Student: What chemical problem does this site pose for a binder?

Tutor: The target, an RsbT co-antagonist protein RsbRD N-terminal domain-containing protein from Chloroflexota, presents a mostly helical surface where phenylalanines and a leucine lie among acids and glutamines. A binder has to cover the greasy groups without stranding their polar neighbours. All structures and outcomes here are computed predictions, not assay results.

Student: The target sequence is: MCEHHAEKIAEQWYQAVSTNPRTPSYHSIPKETCLFQAAFLYKNLRSAYFSDNSFQQVRQLLDQLQYIEGLYAKGVPLPEAIYALVLMRRHIWLYSEFQVLCNTALDLQQEIESVNRTLLLFDYATYILAQKYHEMAG

Our starting nanobody, numbered sequentially along its chain, is: QVQLVESGGGLVQAEGSLRLSCLVSGDDFSKYILGWYRQAPGKQREFVARIYGAGITQYADSVRGRFTISKDNSKKTLYLQMGSLQPEDTAVYYCRLEWKEDYWGQGTQVTVSS

Computed backbone of the complex, before any changes:
Amino acid sequence: MCEHHAEKIAEQWYQAVSTNPRTPSYHSIPKETCLFQAAFLYKNLRSAYFSDNSFQQVRQLLDQLQYIEGLYAKGVPLPEAIYALVLMRRHIWLYSEFQVLCNTALDLQQEIESVNRTLLLFDYATYILAQKYHEMAG
Amino acid sequence: QVQLVESGGGLVQAEGSLRLSCLVSGDDFSKYILGWYRQAPGKQREFVARIYGAGITQYADSVRGRFTISKDNSKKTLYLQMGSLQPEDTAVYYCRLEWKEDYWGQGTQVTVSS
């Protein structure tokens, strides 16, 4: 179930970054790479919230994919990398607003809280992105 | 300056097995994101499998459960273990380095007879 949602959200996100004029570097990154990495992050960031150290769990997920290092090596400027993460965060909410079939009246508050928790973890991801770009630039 | 050399292709019977190897000349092998792609005659090149530096793997749906990607950092070699082969798996298989620079091997032919 969560895997299916993550893949659909990742697809909507990819349509945005692959055509958005503020993310031109993403137009040439292979679709299967973008979709896999986005879906992996969507699937795994939610569970990181429940750990004792959610910040470190977010960092570990990014490290496992070599996500930030890959963007830097491809020459993706930091503003584009941040905007792509902002779009990933935005597409969670857009999906929930339009198409979340698991929402009932009783479950809606729990689902909003769960989405909001996941959105907060993207704030950590954005901080880590900026920190690592700064470190790699020396 | 990075070179990728595939080997291990050949003719195999349906339901058979084959292991492909890709030797990678590069100082940062353990950090590379490496993959296998294939191209059947008259078709576009398609993704088969990928392995990240930390060992996370990804597979195309068509090969999941039948193929296994792996690597040996000390030998700078990427592997693809192919099992339960079918005629539809017939293609030229390419090794790819897709992270820092986009390098491709020359390809190795795999032919699965029925």
């Amino acid at each position: 179930m969560c895997e299916h949602h993550a893949e659909k959200i990742a697809e909507q996100w990819y349509q945005a970054v692959s055509t958005n004029p503020r993310t031109p570097s993403y137009h040439s990154i292979p679709k299967e790479t973008c979709l896999f990495q986005a879906a992996f992050l969507y699937k795994n960031l939610r569970s990181a919230y429940f750990s004792d150290n959610s910040f470190q769990q977010v960092r570990q997920l990014l490290d496992q994919l070599q996500y930030i290092e890959g963007l830097y090596a491809k020459g993706v400027p930091l503003p584009e990398a941040i905007y792509a993460l902002v779009l990933m965060r935005r597409h969670i909410w857009l999906y929930s607003e339009f198409q979340v079939l698991c929402n009932t009246a009783l479950d809606l508050q729990q689902e909003i809280e769960s989405v909001n928790r996941t959105l907060l973890l993207f704030d950590y991801a954005t901080y880590i992105l900026a920190q690592k770009y700064h470190e790699m630039a020396g | 300056q990075v070179q990728l050399v595939e080997s291990g292709g050949g003719l195999v019977q349906a339901e058979g097995s084959l292991r492909l190897s890709c030797l990678v000349s590069g100082d940062d092998f353990s950090k590379y994101i490496l993959g296998w792609y294939r191209q059947a005659p008259g078709k576009q090149r398609e993704f088969v499998a990928r392995i990240y530096g930390a060992g996370i793997t990804q597979y195309a749906d068509s090969v999941r459960g039948r193929f296994t990607i792996s690597k040996d950092n000390s030998k700078k070699t990427l592997y693809l273990q192919m099992g339960s082969l079918q005629p539809e798996d017939t293609a030229v298989y390419y090794c790819r380095l897709e992270w820092k620079e986009d390098y491709w091997g020359q390809g190795t032919q795999v032919t699965v007879s029925s």

True or false: Q58R+W99D makes the nanobody a weaker binder.

Tutor: True, it is predicted to be far weaker. Originally, binder Q58 in CDR2 rests against target F36, and W99 in CDR3 against target Q66 and E69. The variant finds no reliable placement. An aspartate near E69 might be repelled, but either replacement could be responsible.

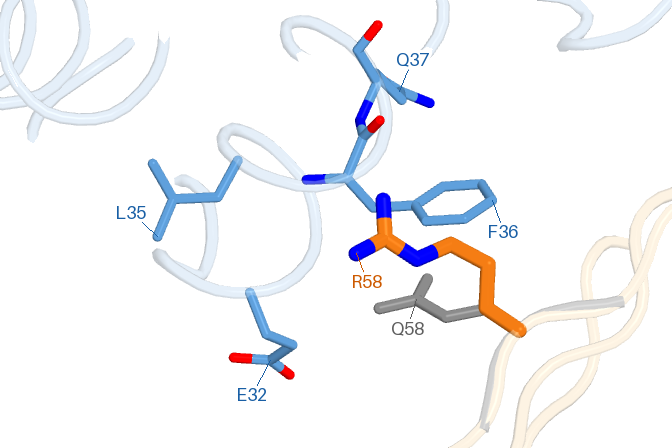
Q58R, overlaid on the earlier pose, is shown near target E32, F36 and Q37, with the old side chain gray, the new one orange and target residues blue. Each close-up shows one of several predicted models, with close polar atoms joined by dashes; the text counts only contacts that most of the models share.

Student: Would you expect A54H to help it engage the target?

Tutor: No, it should hinder engagement. Binder A54 in CDR2 lies against target Q64, and with histidine the docking becomes uncertain. Perhaps a polar ring suits this spot poorly.

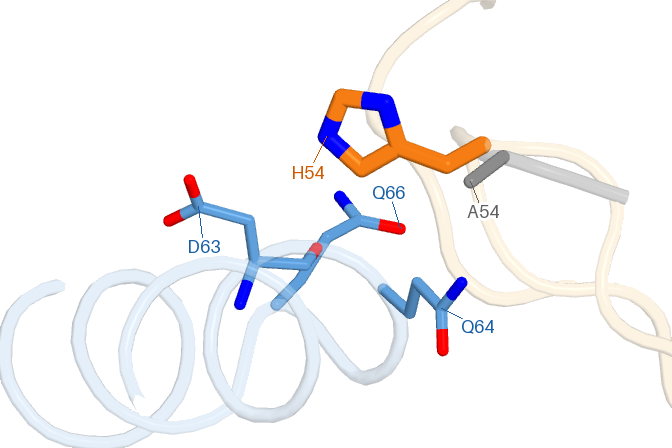
A54H is shown with target D63, Q64 and Q66.

Student: Is T57I neutral as far as binding goes?

Tutor: Yes, it is predicted to be about neutral. Threonine and isoleucine at this CDR2 position both merely graze target F36, so the added hydrophobicity probably has little to cover. We keep the starting design.

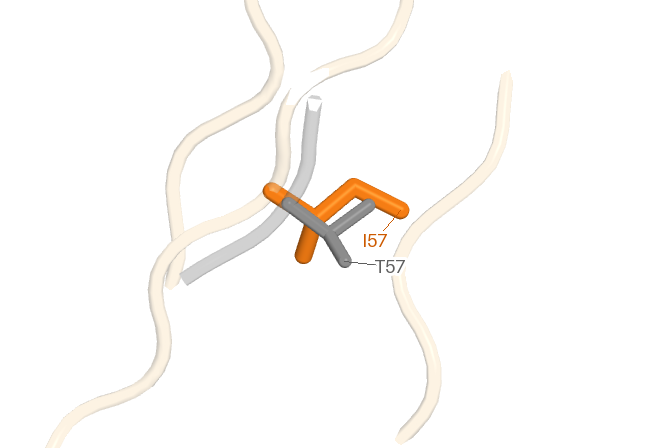
T57I is shown with no target residue close enough to draw.

Student: What is the net effect of W99L?

Tutor: A predicted gain, making this the current lead. The tryptophan lies against target Q66 and E69, whereas leucine only brushes target A73. The hydrogen bond from binder framework Y37 to target E32 also disappears. These thinner contacts do not explain the improvement.

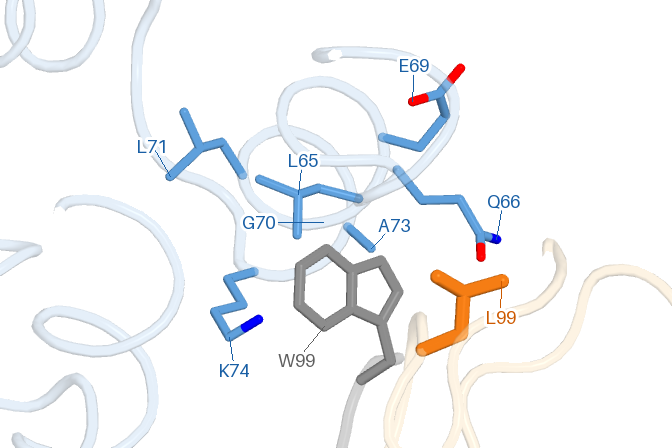
W99L is shown with target residues including Q66, E69 and A73.

Student: True or false: R50E+G53D weakens the current lead's binding.

Tutor: True, and the predicted loss is large. In the lead's CDR2, R50 hydrogen-bonds to target T33, and the G53 backbone to target Q66. The variant has no dependable pose. Adding acids to face a site bearing E32 and D63 plausibly causes repulsion, though their effects cannot be separated.

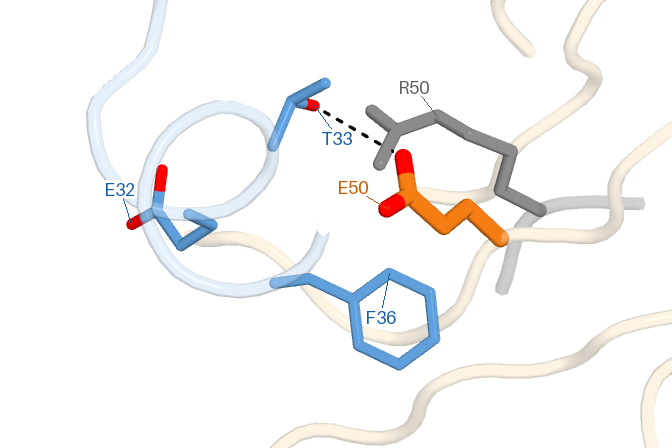
R50E is shown with target E32, T33 and F36.

Student: Would you expect Q58V to help?

Tutor: No, it should hinder binding severely. In the current lead, Q58 both leans on target F36 and hydrogen-bonds to the backbone of target E32. With valine, no convincing complex emerges. A short, branched hydrocarbon probably lacks the reach and polarity this position needs.

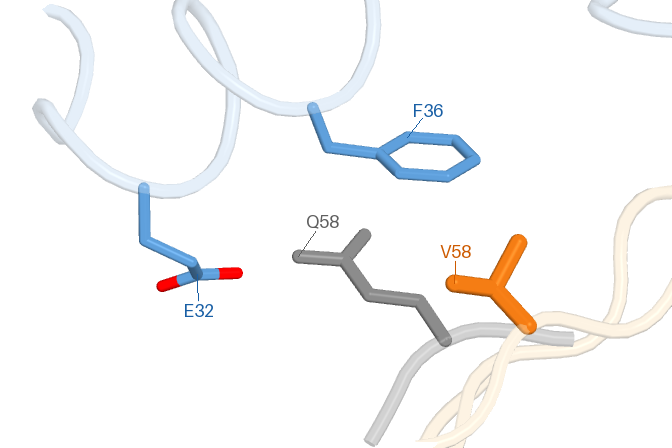
Q58V is shown with target E32 and F36.

Student: Is K31Y+R50N+L99P a neutral change?

Tutor: Yes, roughly neutral in the prediction, although the pose shifts. In CDR1, K31's backbone bond to target Q66 gives way to Y31 lying against target E69. N50 only skims target T33, losing arginine's hydrogen bond, while P99 trades leucine's faint touch on target A73 for a backbone bond to target K74.

Elsewhere, binder Y52 settles against target T33 and Q37 but loses its hydrogen bond to Q37. Binder A54 gains a backbone-to-backbone bond with target Q64, while binder I33 and G53 let go of Q66. Gains and losses appear to cancel, and the current lead stays.

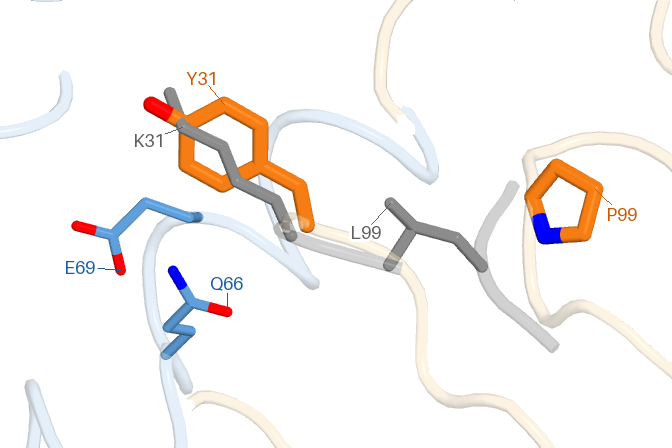
L99P and K31Y are shown with target Q66 and E69, with the old binder laid onto the new pose.

Student: What is the net effect of I56V+Q58H?

Tutor: A gain in modelled binding, so both are carried forward. In CDR2, I56 touches target F36, F40 and Q64, and the smaller valine keeps the phenylalanine contacts. H58 gives up glutamine's backbone bond to target E32 and lies against both E32 and F36. A flat, polar ring may suit that boundary between acid and aromatic, but neither replacement can be credited alone.

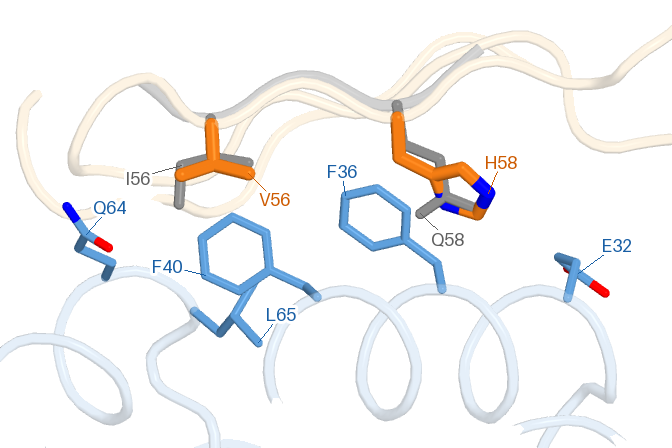
I56V and Q58H are shown with target E32, F36, F40, Q64 and L65.

Student: True or false: L34K+G53S+A54L makes it a weaker binder.

Tutor: False, it is predicted to be stronger and becomes the current lead. S53 keeps glycine's backbone bond to target Q66 and adds another through its side chain. L54 extends alanine's contact with target Q64 to D63. Position 34 in CDR1 makes no lasting target contact as either leucine or lysine. The CDR2 contacts offer a plausible explanation, but the gain belongs to the whole set.

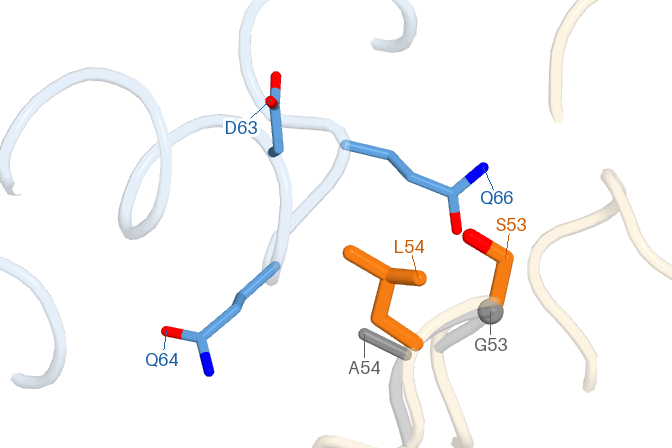
A54L and G53S are shown with target D63, Q64 and Q66.

Student: Would you expect V56I+H58N+L99W to help?

Tutor: No, it should hinder engagement greatly. In the current lead, V56 meets target F36, F40 and Q64, H58 meets target E32 and F36, and L99 now rests on target E69. The variant cannot be placed with confidence. Since the starting design accommodates I56 and W99, the short asparagine is a suspect, though this step does not isolate it.

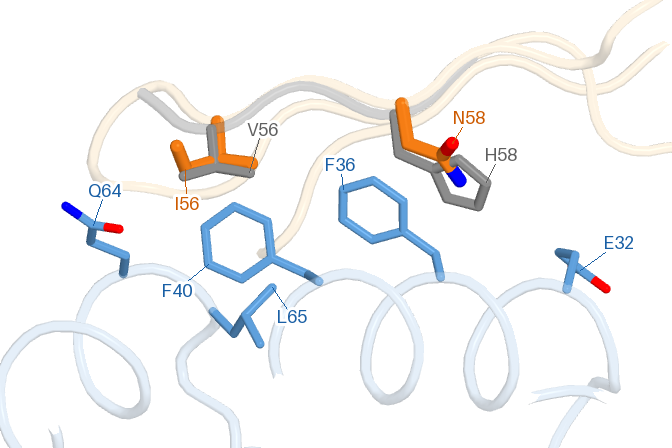
V56I and H58N are shown with target E32, F36, F40, Q64 and L65.

Student: Is Y52T neutral?

Tutor: No, it is predicted to be detrimental. Y52 in CDR2 covers target F36 and L65 and hydrogen-bonds to target Q37. Threonine keeps L65, touches target Q66 and bonds to the backbone of target Q64, but loses F36 and Q37. The new contacts apparently cannot replace an aromatic ring tipped with a hydroxyl.

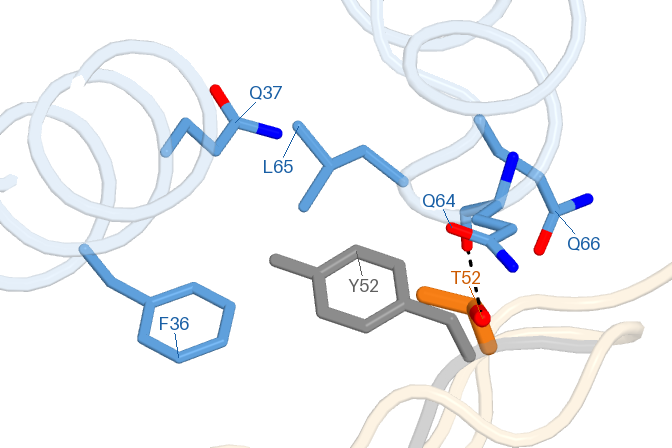
Y52T is shown with target F36, Q37, Q64, L65 and Q66.

Student: What is the net effect of R50K on the current lead?

Tutor: Essentially none is predicted. Lysine, also long and positive, preserves the hydrogen bond to target T33, so arginine's particular head group seems dispensable. The lead retains R50.

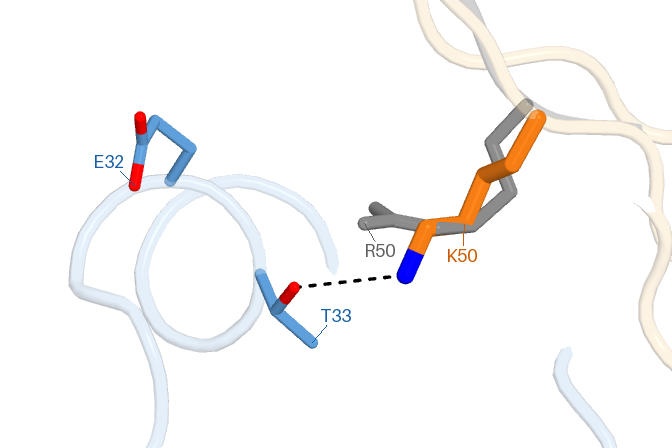
R50K is shown with target E32 and T33.

Student: True or false: Y52M+L99Y+K100M weakens binding.

Tutor: True, the predicted weakening is large, and no trustworthy pose remains. Methionine lacks the ring and hydroxyl that Y52 offers target F36, L65 and Q37. In CDR3, tyrosine replaces the leucine beside target E69, and methionine replaces a lysine that just reaches target A73. Losing Y52 may matter, but the others could contribute.

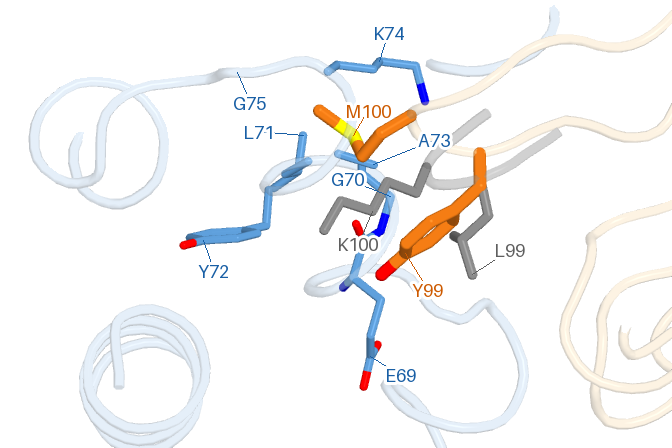
L99Y and K100M, overlaid on the earlier pose, are shown with target residues including E69, A73 and K74.

Student: Would you expect K100R to help?

Tutor: No, modelled engagement seems unaffected. Both side chains only glance off target A73, as expected of a conservative swap at the interface's edge. K100 stays.

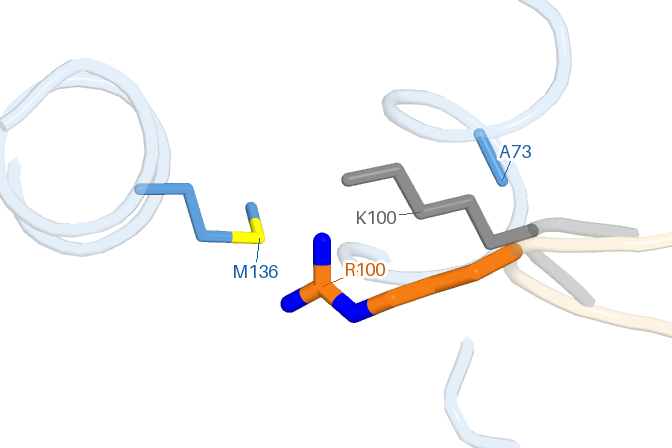
K100R is shown with target A73 and M136.

Student: Is Y52L+L99V neutral?

Tutor: No, it is predicted to be very detrimental, leaving the binder's position unresolved. Leucine cannot reproduce Y52's hydrogen bond to target Q37 or its flat face against target F36 and L65. Valine also shortens the side chain that meets target E69. This fits a preference for tyrosine at 52, without clearing V99.

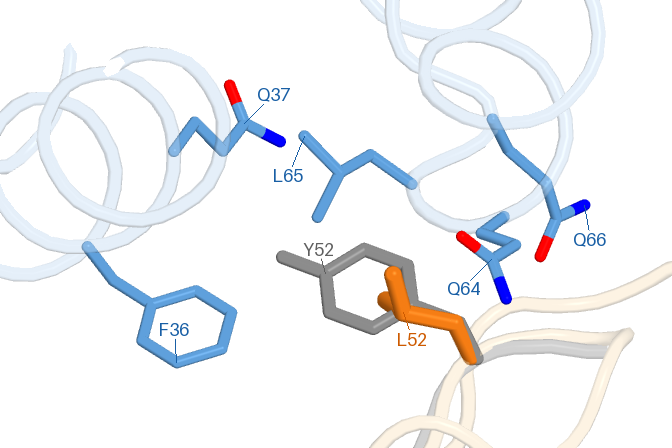
Y52L, overlaid on the earlier pose, is shown with target F36, Q37, Q64, L65 and Q66.

Student: What is the net effect of L54D?

Tutor: A large predicted loss. L54 lies against target D63 and Q64, and with aspartate no credible pose forms. Repulsion from D63 is a likely cause. Together with the histidine result, this suggests position 54 prefers a nonpolar side chain.

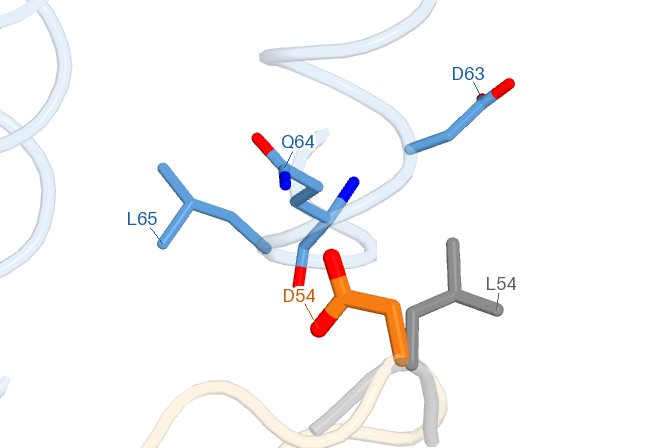
L54D, overlaid on the earlier pose, is shown with target D63, Q64 and L65.

Student: Which design comes out best overall?

Tutor: The one carrying L34K+G53S+A54L+I56V+Q58H+W99L, which has a confidently modelled interface and is predicted to bind far better than the start.

Its sequence is: QVQLVESGGGLVQAEGSLRLSCLVSGDDFSKYIKGWYRQAPGKQREFVARIYSLGVTHYADSVRGRFTISKDNSKKTLYLQMGSLQPEDTAVYYCRLELKEDYWGQGTQVTVSS

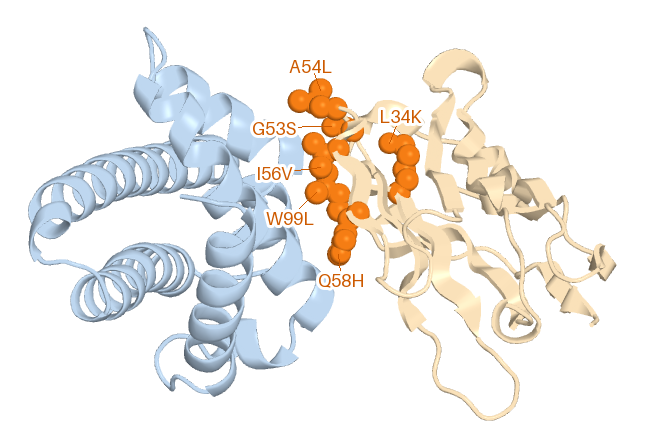
The final complex is shown with the target pale blue, the binder pale orange and side chains that differ from the start as orange spheres.

Student: So what does this target want from a binder?

Tutor: The predictions favor an interface carried by CDR2. Binder Y52 and a branched hydrophobic residue at 56 cover the target's patch of F36, F40 and L65, with the tyrosine also bonding to target Q37. Position 58 suits histidine or glutamine beside target E32 and F36. The best design pairs a small hydrogen-bonding serine at 53, facing target Q66, with a nonpolar leucine at 54, against target D63 and Q64. Either arginine or lysine at 50 serves target T33.

Around that core, binder K31's backbone and I33 hold target Q66, framework F47 meets target E32, and leucine, favored over tryptophan at 99, meets target E69. The conservative swaps at 57 and 100 change little. The predictions argue against replacing Y52, putting valine at 58 or histidine at 54, and introducing acids near the target's own, most clearly at 54.